The target is a STAS (sulfate transporter/antisigma-factor antagonist) domain from Desulfocurvibacter africanus: MGNCEKVDDRLVLSGEFTIEHAADLKAFLAEAAAAGGPGLVDLTQVTRAGISLFQLLISFATTMEASGFDVRFTGLNEYLTSLAETAGVRDALAPHIAEGG

The starting binder is a nanobody, numbered sequentially along its chain rather than by an antibody scheme: QVQLQESGGGLVQAGGSLRLTCALSERIDDSLVLGWFRQPPGKEREFVASLRVAEDKTHYTDSVKGRFTISRDNAENTLYLQMNSLKTEDTAVYYCAAYYIPPRGGYGRYEYWGQGTQVTVSS

Predicted complex (target, then binder):
Amino acid sequence: MGNCEKVDDRLVLSGEFTIEHAADLKAFLAEAAAAGGPGLVDLTQVTRAGISLFQLLISFATTMEASGFDVRFTGLNEYLTSLAETAGVRDALAPHIAEGG
Amino acid sequence: QVQLQESGGGLVQAGGSLRLTCALSERIDDSLVLGWFRQPPGKEREFVASLRVAEDKTHYTDSVKGRFTISRDNAENTLYLQMNSLKTEDTAVYYCAAYYIPPRGGYGRYEYWGQGTQVTVSS
Repeated sequence: MGNCEKVDDRLVLSGEFTIEHAADLKAFLAEAAAAGGPGLVDLTQVTRAGISLFQLLISFATTMEASGFDVRFTGLNEYLTSLAETAGVRDALAPHIAEGG
Repeated sequence: QVQLQESGGGLVQAGGSLRLTCALSERIDDSLVLGWFRQPPGKEREFVASLRVAEDKTHYTDSVKGRFTISRDNAENTLYLQMNSLKTEDTAVYYCAAYYIPPRGGYGRYEYWGQGTQVTVSS
């Protein structure tokens, strides 16, 4: 079961984010966009994910960037990095990874 | 708060080049993220390029990569956009923009905007 929280200047995702959680994650990201941020999505506590997590994050960052708001991801561990590579989305994700995070 | 003013727009034939200039009212330093956006006729504003001053790190939208270059001159408090190999779809009002890096995260909303300069690319 996945959870999404706004903590200070970060959006913190924890737990599981598979296709069953995609609608809830999409709604959370849409609400964060409407509230004007924050622009850093912390993935440190994500324990399980499907390709839908990456697709939603990439779409969110791209849409927000177009409207004048930088969004970047931090906390990609070996599991998430390997999953992104296996799923073929590593190149699409890379430009949105935070520097020095 | 920083103020921004664009200049250097104009009419140019496809394949040509233009250099846009953005004057900042304050010193360019490591606290700033600088960007260029554009609004094509009848369309919403879109991202073009950004420069994170501290890391000297640039990012470009795919459609301009390899043709446009964002740069700055700290001594002149000036941001540039060099636009080469211009296409008719590059026709837009171009805006420079900036934000100060947020306290807890390095990314945020562009809060300071210029008034825009028109670039028209004719075939």

The site centres on target residues Glu65 to Arg72, which run from the end of a helix through a loop into a strand. In the starting complex, CDR3 residues Gly108 and Tyr110 form main-chain hydrogen bonds with target Asp70 and Gly68, while framework residues Phe37 and Phe47 rest against target Gly68 and Glu65. In CDR2, His59 hydrogen-bonds to target Glu65, and Lys57 forms a salt bridge with target Glu99.

All structures and binding outcomes described here are computed rather than measured. Each candidate is built on, and compared with, the best design so far, termed the incumbent.

Together, the H59I, R104H and G108I substitutions are predicted to compromise affinity for the target. They replace the histidine bonded to target Glu65, the CDR3 arginine paired with target Asp8, and the glycine lying against the backbone of target Asp70. The candidate cannot be placed reliably, so its contacts are unknown, and the loss cannot be assigned to any one change. The starting design remains the incumbent.

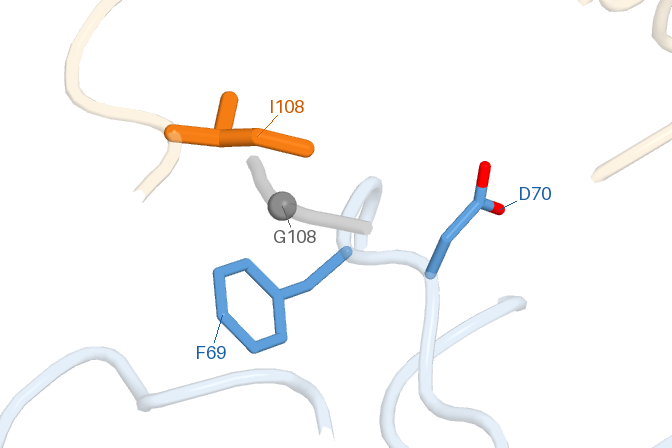
G108I laid onto the incumbent's pose near target Phe69 and Asp70, with the old residue in gray, the new in orange and target residues in blue. The close-ups each come from a single predicted structure, whose polar contacts are dashed; the description keeps to bonds found in a majority of the models.

If the binder is given R52H, H59I and Y107G, it will likely bind the target better. In CDR2, Arg52 has no stable partner, whereas His52 hydrogen-bonds to target Asp70 and Arg72, and Ile59 trades the bond to target Glu65 for nonpolar contact with Pro95. In CDR3, Tyr107 gives up contacts with target Leu40, Asp70, Arg72, Ala98 and Glu99, and the glycine pairs with the backbone of target Gly39 instead.

Binder Glu55 also gains a salt bridge to target Arg72, although binder Arg104 now approaches the like charge of target Arg10. Removing a positive charge and a bulky ring plausibly opens Arg72 to CDR2, but the individual contributions are unresolved. All three substitutions are carried forward.

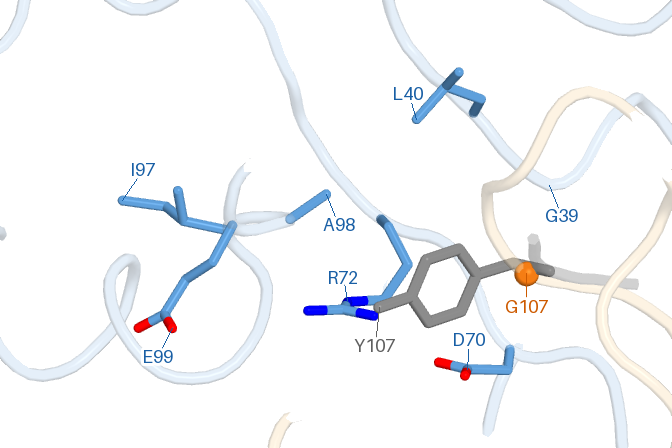
Y107G with target Gly39, Leu40, Asp70, Arg72 and Ile97 to Glu99.

H52D, E55G and I59H give a far worse predicted binder, with no dependable pose. The candidate lacks both the histidine and the glutamate that hold target Arg72, as well as the isoleucine against target Pro95. The new aspartate, although opposite in charge to Arg72, apparently cannot compensate.

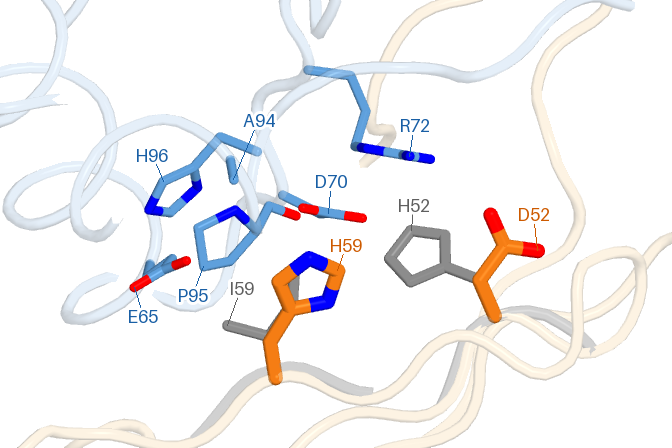
I59H and H52D laid onto the incumbent's pose, with target Glu65, Asp70, Arg72 and Ala94 to His96.

Modeling suggests that Y110N, relative to the incumbent, greatly loosens binding to the target. Binder Tyr110 both lies against target Gly68 and hydrogen-bonds to its backbone. Asparagine could in principle keep that main-chain bond, yet no convincing complex emerges, which implies that the large side chain matters in its own right.

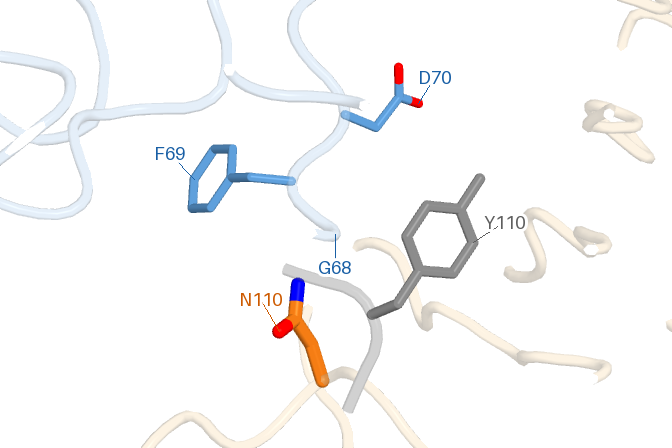
Y110N superposed on the incumbent's pose beside target Gly68, Phe69 and Asp70.

The Y110L candidate's engagement with the target likely fades sharply. Leucine is hydrophobic where asparagine is polar, but it too leaves the binding mode undefined. Taken together, the two results suggest that the flat aromatic ring is what suits the surface at target Gly68, or what supports this end of CDR3.

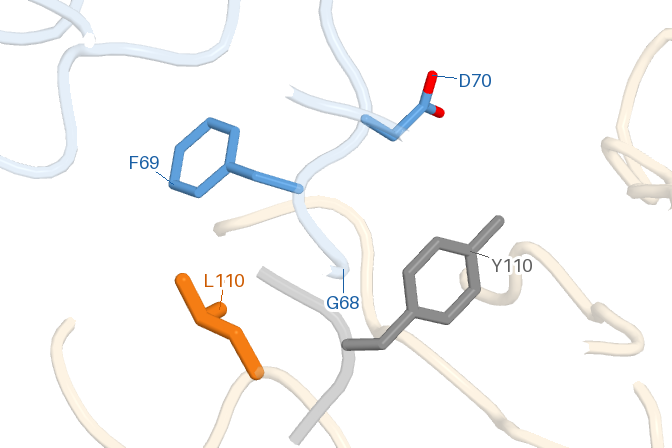
Y110L superposed on the incumbent's pose beside target Gly68, Phe69 and Asp70.

The I101A substitution is predicted to boost affinity for the target. Neither isoleucine nor alanine at this CDR3 position makes a lasting target contact. Elsewhere, the backbone of binder Gly105 gains a hydrogen bond to target Arg72, while binder His52 loses its bond to that arginine and binder Lys57 its salt bridge to target Glu99. This exchange does not clearly explain the gain, though a smaller side chain may let the loop settle differently. Ala101 joins the incumbent.

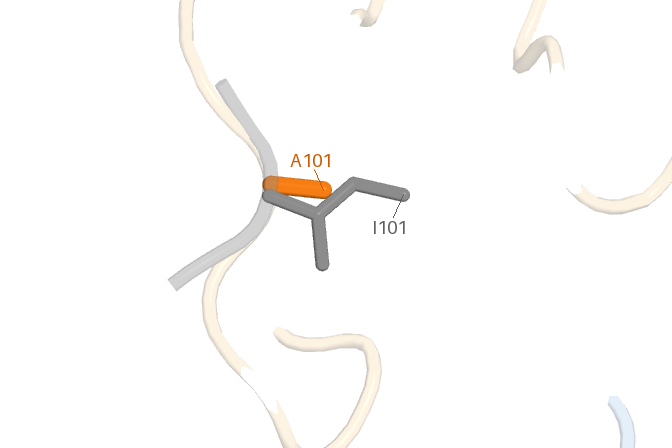
I101A, with no target residue near enough to be drawn.

If the binder is given I59H alone, it will likely bind the target far worse. The aliphatic side chain against target Pro95 becomes a polar ring, presumably a poorer match for proline, and the binder has no assured placement. Histidine does bond to target Glu65 in the starting design, so its value appears to depend on the surrounding sequence.

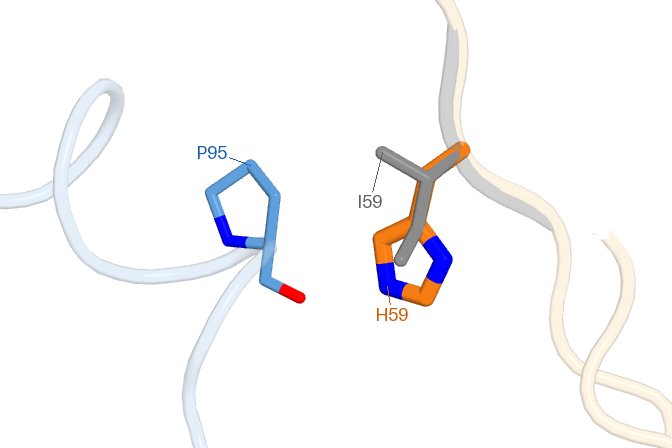
I59H laid onto the incumbent's pose next to target Pro95.

E55G yields a much worse binder in the prediction. Glycine removes the CDR2 carboxylate that pairs with target Arg72, and the resulting complex is uncertain. Loss of the salt bridge is the simplest explanation, although added flexibility in the loop could also contribute.

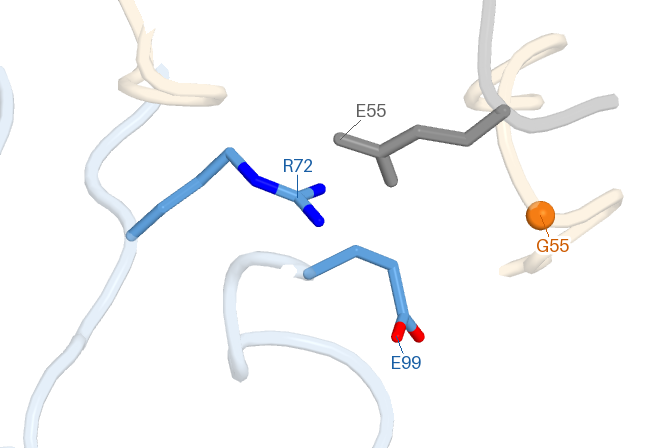
E55G with target Arg72 and Glu99.

The modeled complex suggests that G108S loosens binding relative to the incumbent. The main-chain bond to target Asp70 disappears, and the binder shifts so that Ser108 only grazes target Gly36 and Phe69. Binder Phe47 moves from target Glu65 to Ser67 and Gly68, and binder Ser50 bonds to the Gly68 backbone. Meanwhile binder Phe37 leaves Gly68, and binder His52 loses its bond to Asp70. A side chain here seems to prevent the close approach of the two backbones.

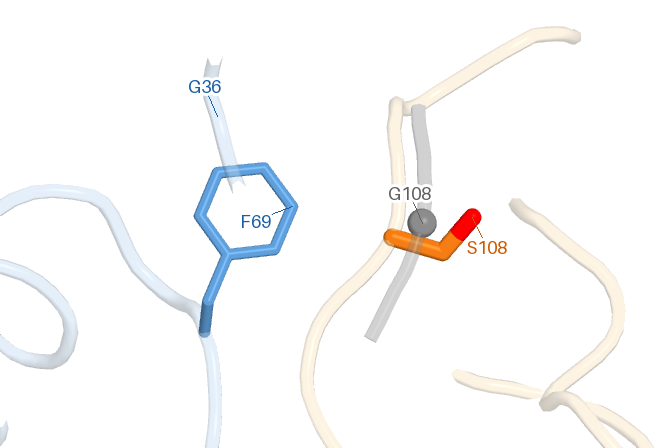
G108S with target Gly36 and Phe69, the incumbent being laid onto the candidate's pose.

The G107P candidate's engagement with the target likely falls away steeply. Binder Gly107 pairs with the backbone of target Gly39, whereas proline has no amide hydrogen to donate and restricts the main chain to a narrow range of angles. Either property could explain why no credible pose is found.

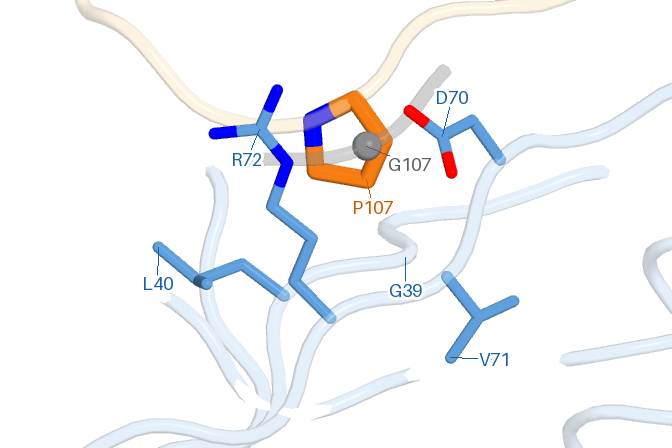
G107P with target Gly39, Leu40 and Asp70 to Arg72.

The G108E substitution is expected to compromise affinity severely. Glutamate introduces a long acidic side chain where the binder backbone meets target Asp70, and its contacts cannot be established. Charge repulsion may play a part, but the result with neutral serine points to crowding as the shared cause.

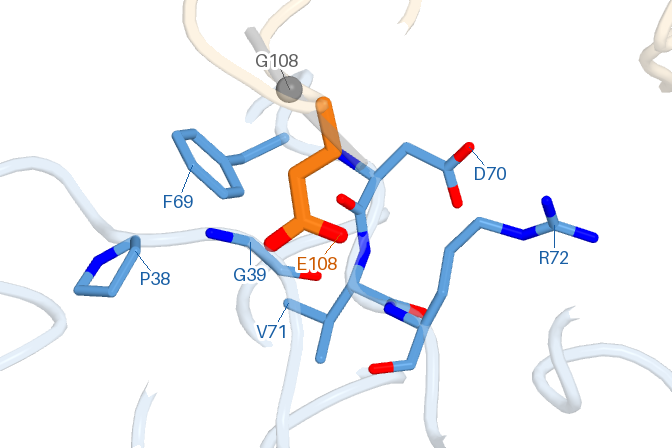
G108E laid onto the incumbent's pose among target Pro38, Gly39 and Phe69 to Arg72.

Given R109P, the binder will likely bind the target much worse. Binder Arg109 leans on target Phe69 and sits between two residues that pair with the target backbone. With no trustworthy pose for the proline candidate, loss of that packing cannot be separated from distortion of the paired segment.

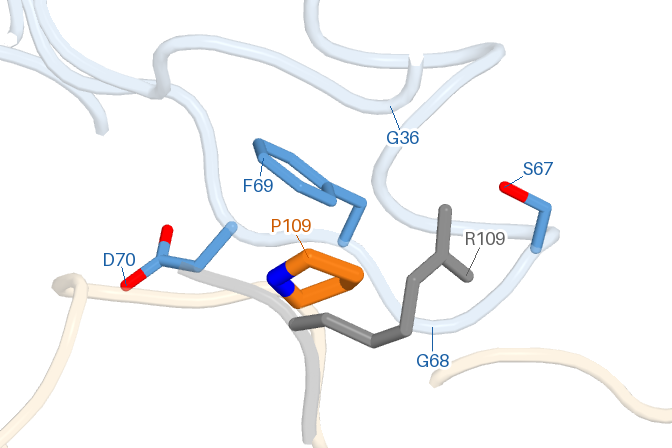
R109P superposed on the incumbent's pose, with target Gly36 and Ser67 to Asp70.

G108V makes for a far worse predicted binder, whose position on the target is unresolved. Valine branches immediately beside the main chain and would probably obstruct the hydrogen bond that glycine makes to target Asp70. A nonpolar side chain thus appears no more welcome here than a charged one.

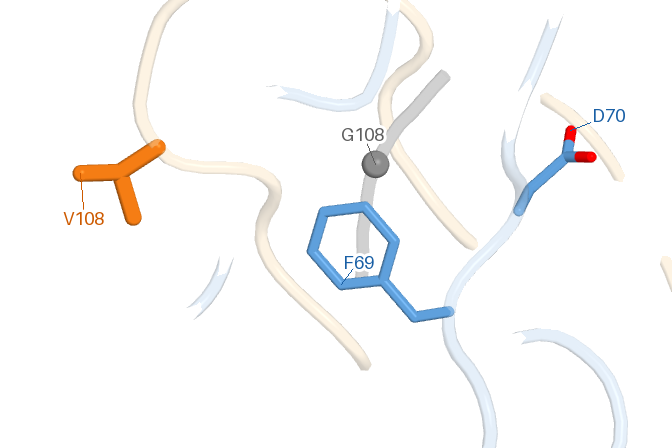
G108V laid onto the incumbent's pose near target Phe69 and Asp70.

Modeling suggests that H52N, E55G and G107F together loosen binding greatly relative to the incumbent. They alter both CDR2 side chains that engage target Arg72 and put a ring on the residue paired with target Gly39, leaving no well-defined complex. Because E55G alone causes a large predicted loss, the result says little about Asn52 or Phe107 individually.

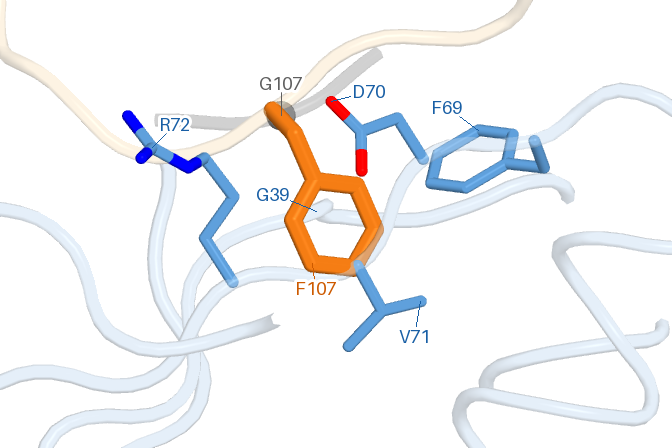
G107F laid onto the incumbent's pose, with target Gly39 and Phe69 to Arg72.

The Y99N candidate's engagement with the target likely weakens drastically. Tyr99 in CDR3 lies against target Asp70 and hydrogen-bonds to it. Asparagine can also donate a hydrogen bond, but it lacks the ring and probably the reach; the candidate's placement is too uncertain to confirm this.

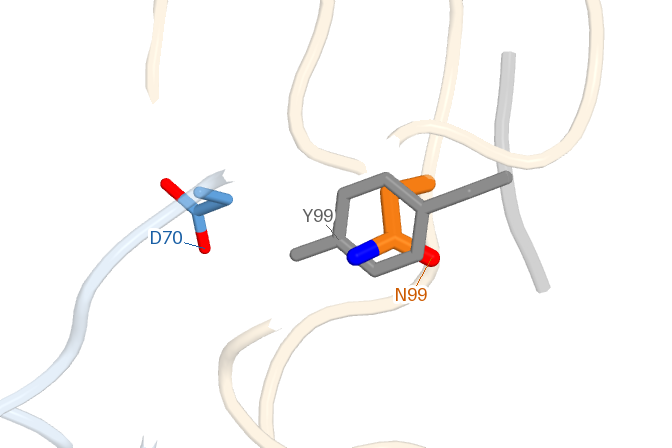
Y99N with target Asp70.

The combination of E55K, R104V and G108I is predicted to compromise affinity heavily, and it produces no reliable pose. Val104 removes a positive charge near target Arg10, which might be helpful in isolation. However, Lys55 reverses the charge facing target Arg72, and Ile108 adds bulk beside target Asp70, so any such benefit would be masked.

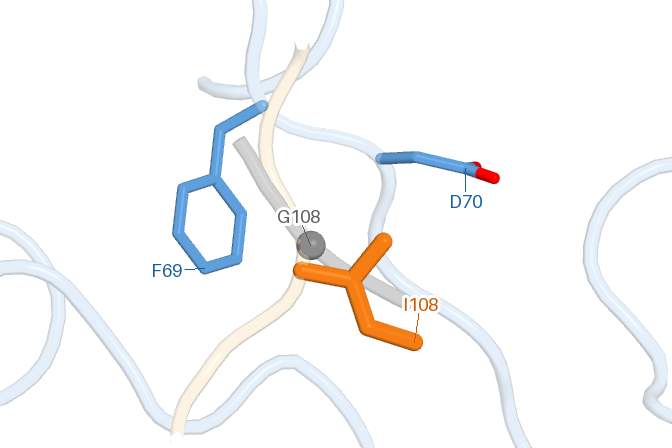
G108I superposed on the incumbent's pose near target Phe69 and Asp70.

If the binder is given I59L, it will likely bind the target better. Leucine retains isoleucine's contact with target Pro95 and extends it to His96, plausibly because it branches farther from the backbone. The rest of CDR2 adjusts: His52 switches its hydrogen bond from target Asp70 to Arg72, Glu55 meets target Ala98, and Lys57 regains its salt bridge to target Glu99. This candidate becomes the incumbent.

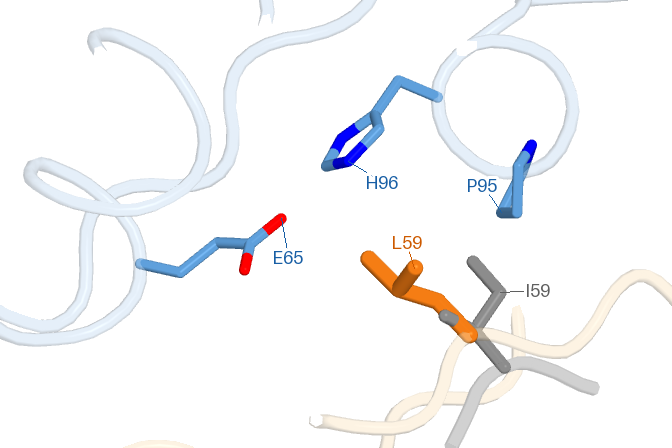
I59L with target Glu65, Pro95 and His96.

G108A gives a far worse binder by prediction. Alanine adds only a methyl group to the residue paired with target Asp70, yet the binder can no longer be placed with confidence. The position seems to require either the absence of a side chain or a backbone conformation that only glycine adopts easily.

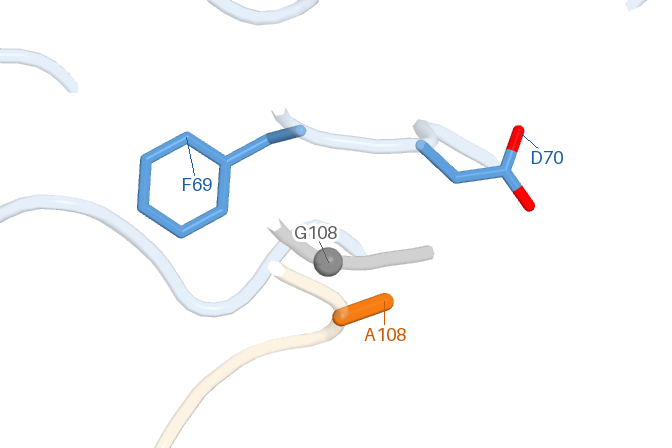
G108A with target Phe69 and Asp70.

The best design overall carries R52H, H59L, I101A and Y107G. It is predicted to bind far better than the start, although confidence in its modeled interface is only moderate.

Its sequence is: QVQLQESGGGLVQAGGSLRLTCALSERIDDSLVLGWFRQPPGKEREFVASLHVAEDKTLYTDSVKGRFTISRDNAENTLYLQMNSLKTEDTAVYYCAAYYAPPRGGGGRYEYWGQGTQVTVSS

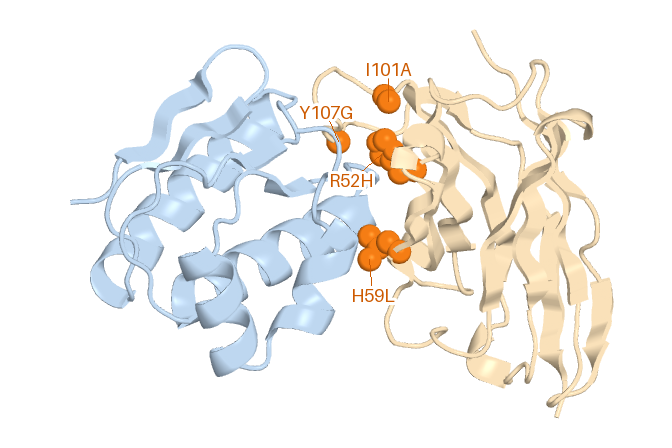
The final complex, with the target in pale blue, the binder in pale orange and side chains that differ from the start as orange spheres.

The predictions favor a binder whose CDR3 pairs backbone to backbone with the target, joining binder Gly107, Gly108 and Tyr110 to target Gly39, Asp70 and Gly68, respectively. Position 108 prefers glycine to every alternative tried. Tyrosine is favored at 99 and 110, arginine at 109 supplies packing against target Phe69, and alanine is preferred to isoleucine at 101, which makes no steady contact itself. In CDR2, the favored arrangement presents an acidic residue at 55 to target Arg72 and an aliphatic residue at 59, preferably leucine, to target Pro95 and His96. Binder His52 also engages Arg72, although its benefit is never isolated.

The changes to avoid, on the same computed evidence, are a side chain at binder position 108, proline at 107 or 109, smaller nonaromatic replacements for the tyrosines at 99 and 110, loss of the negative charge at 55, and a return to histidine at 59.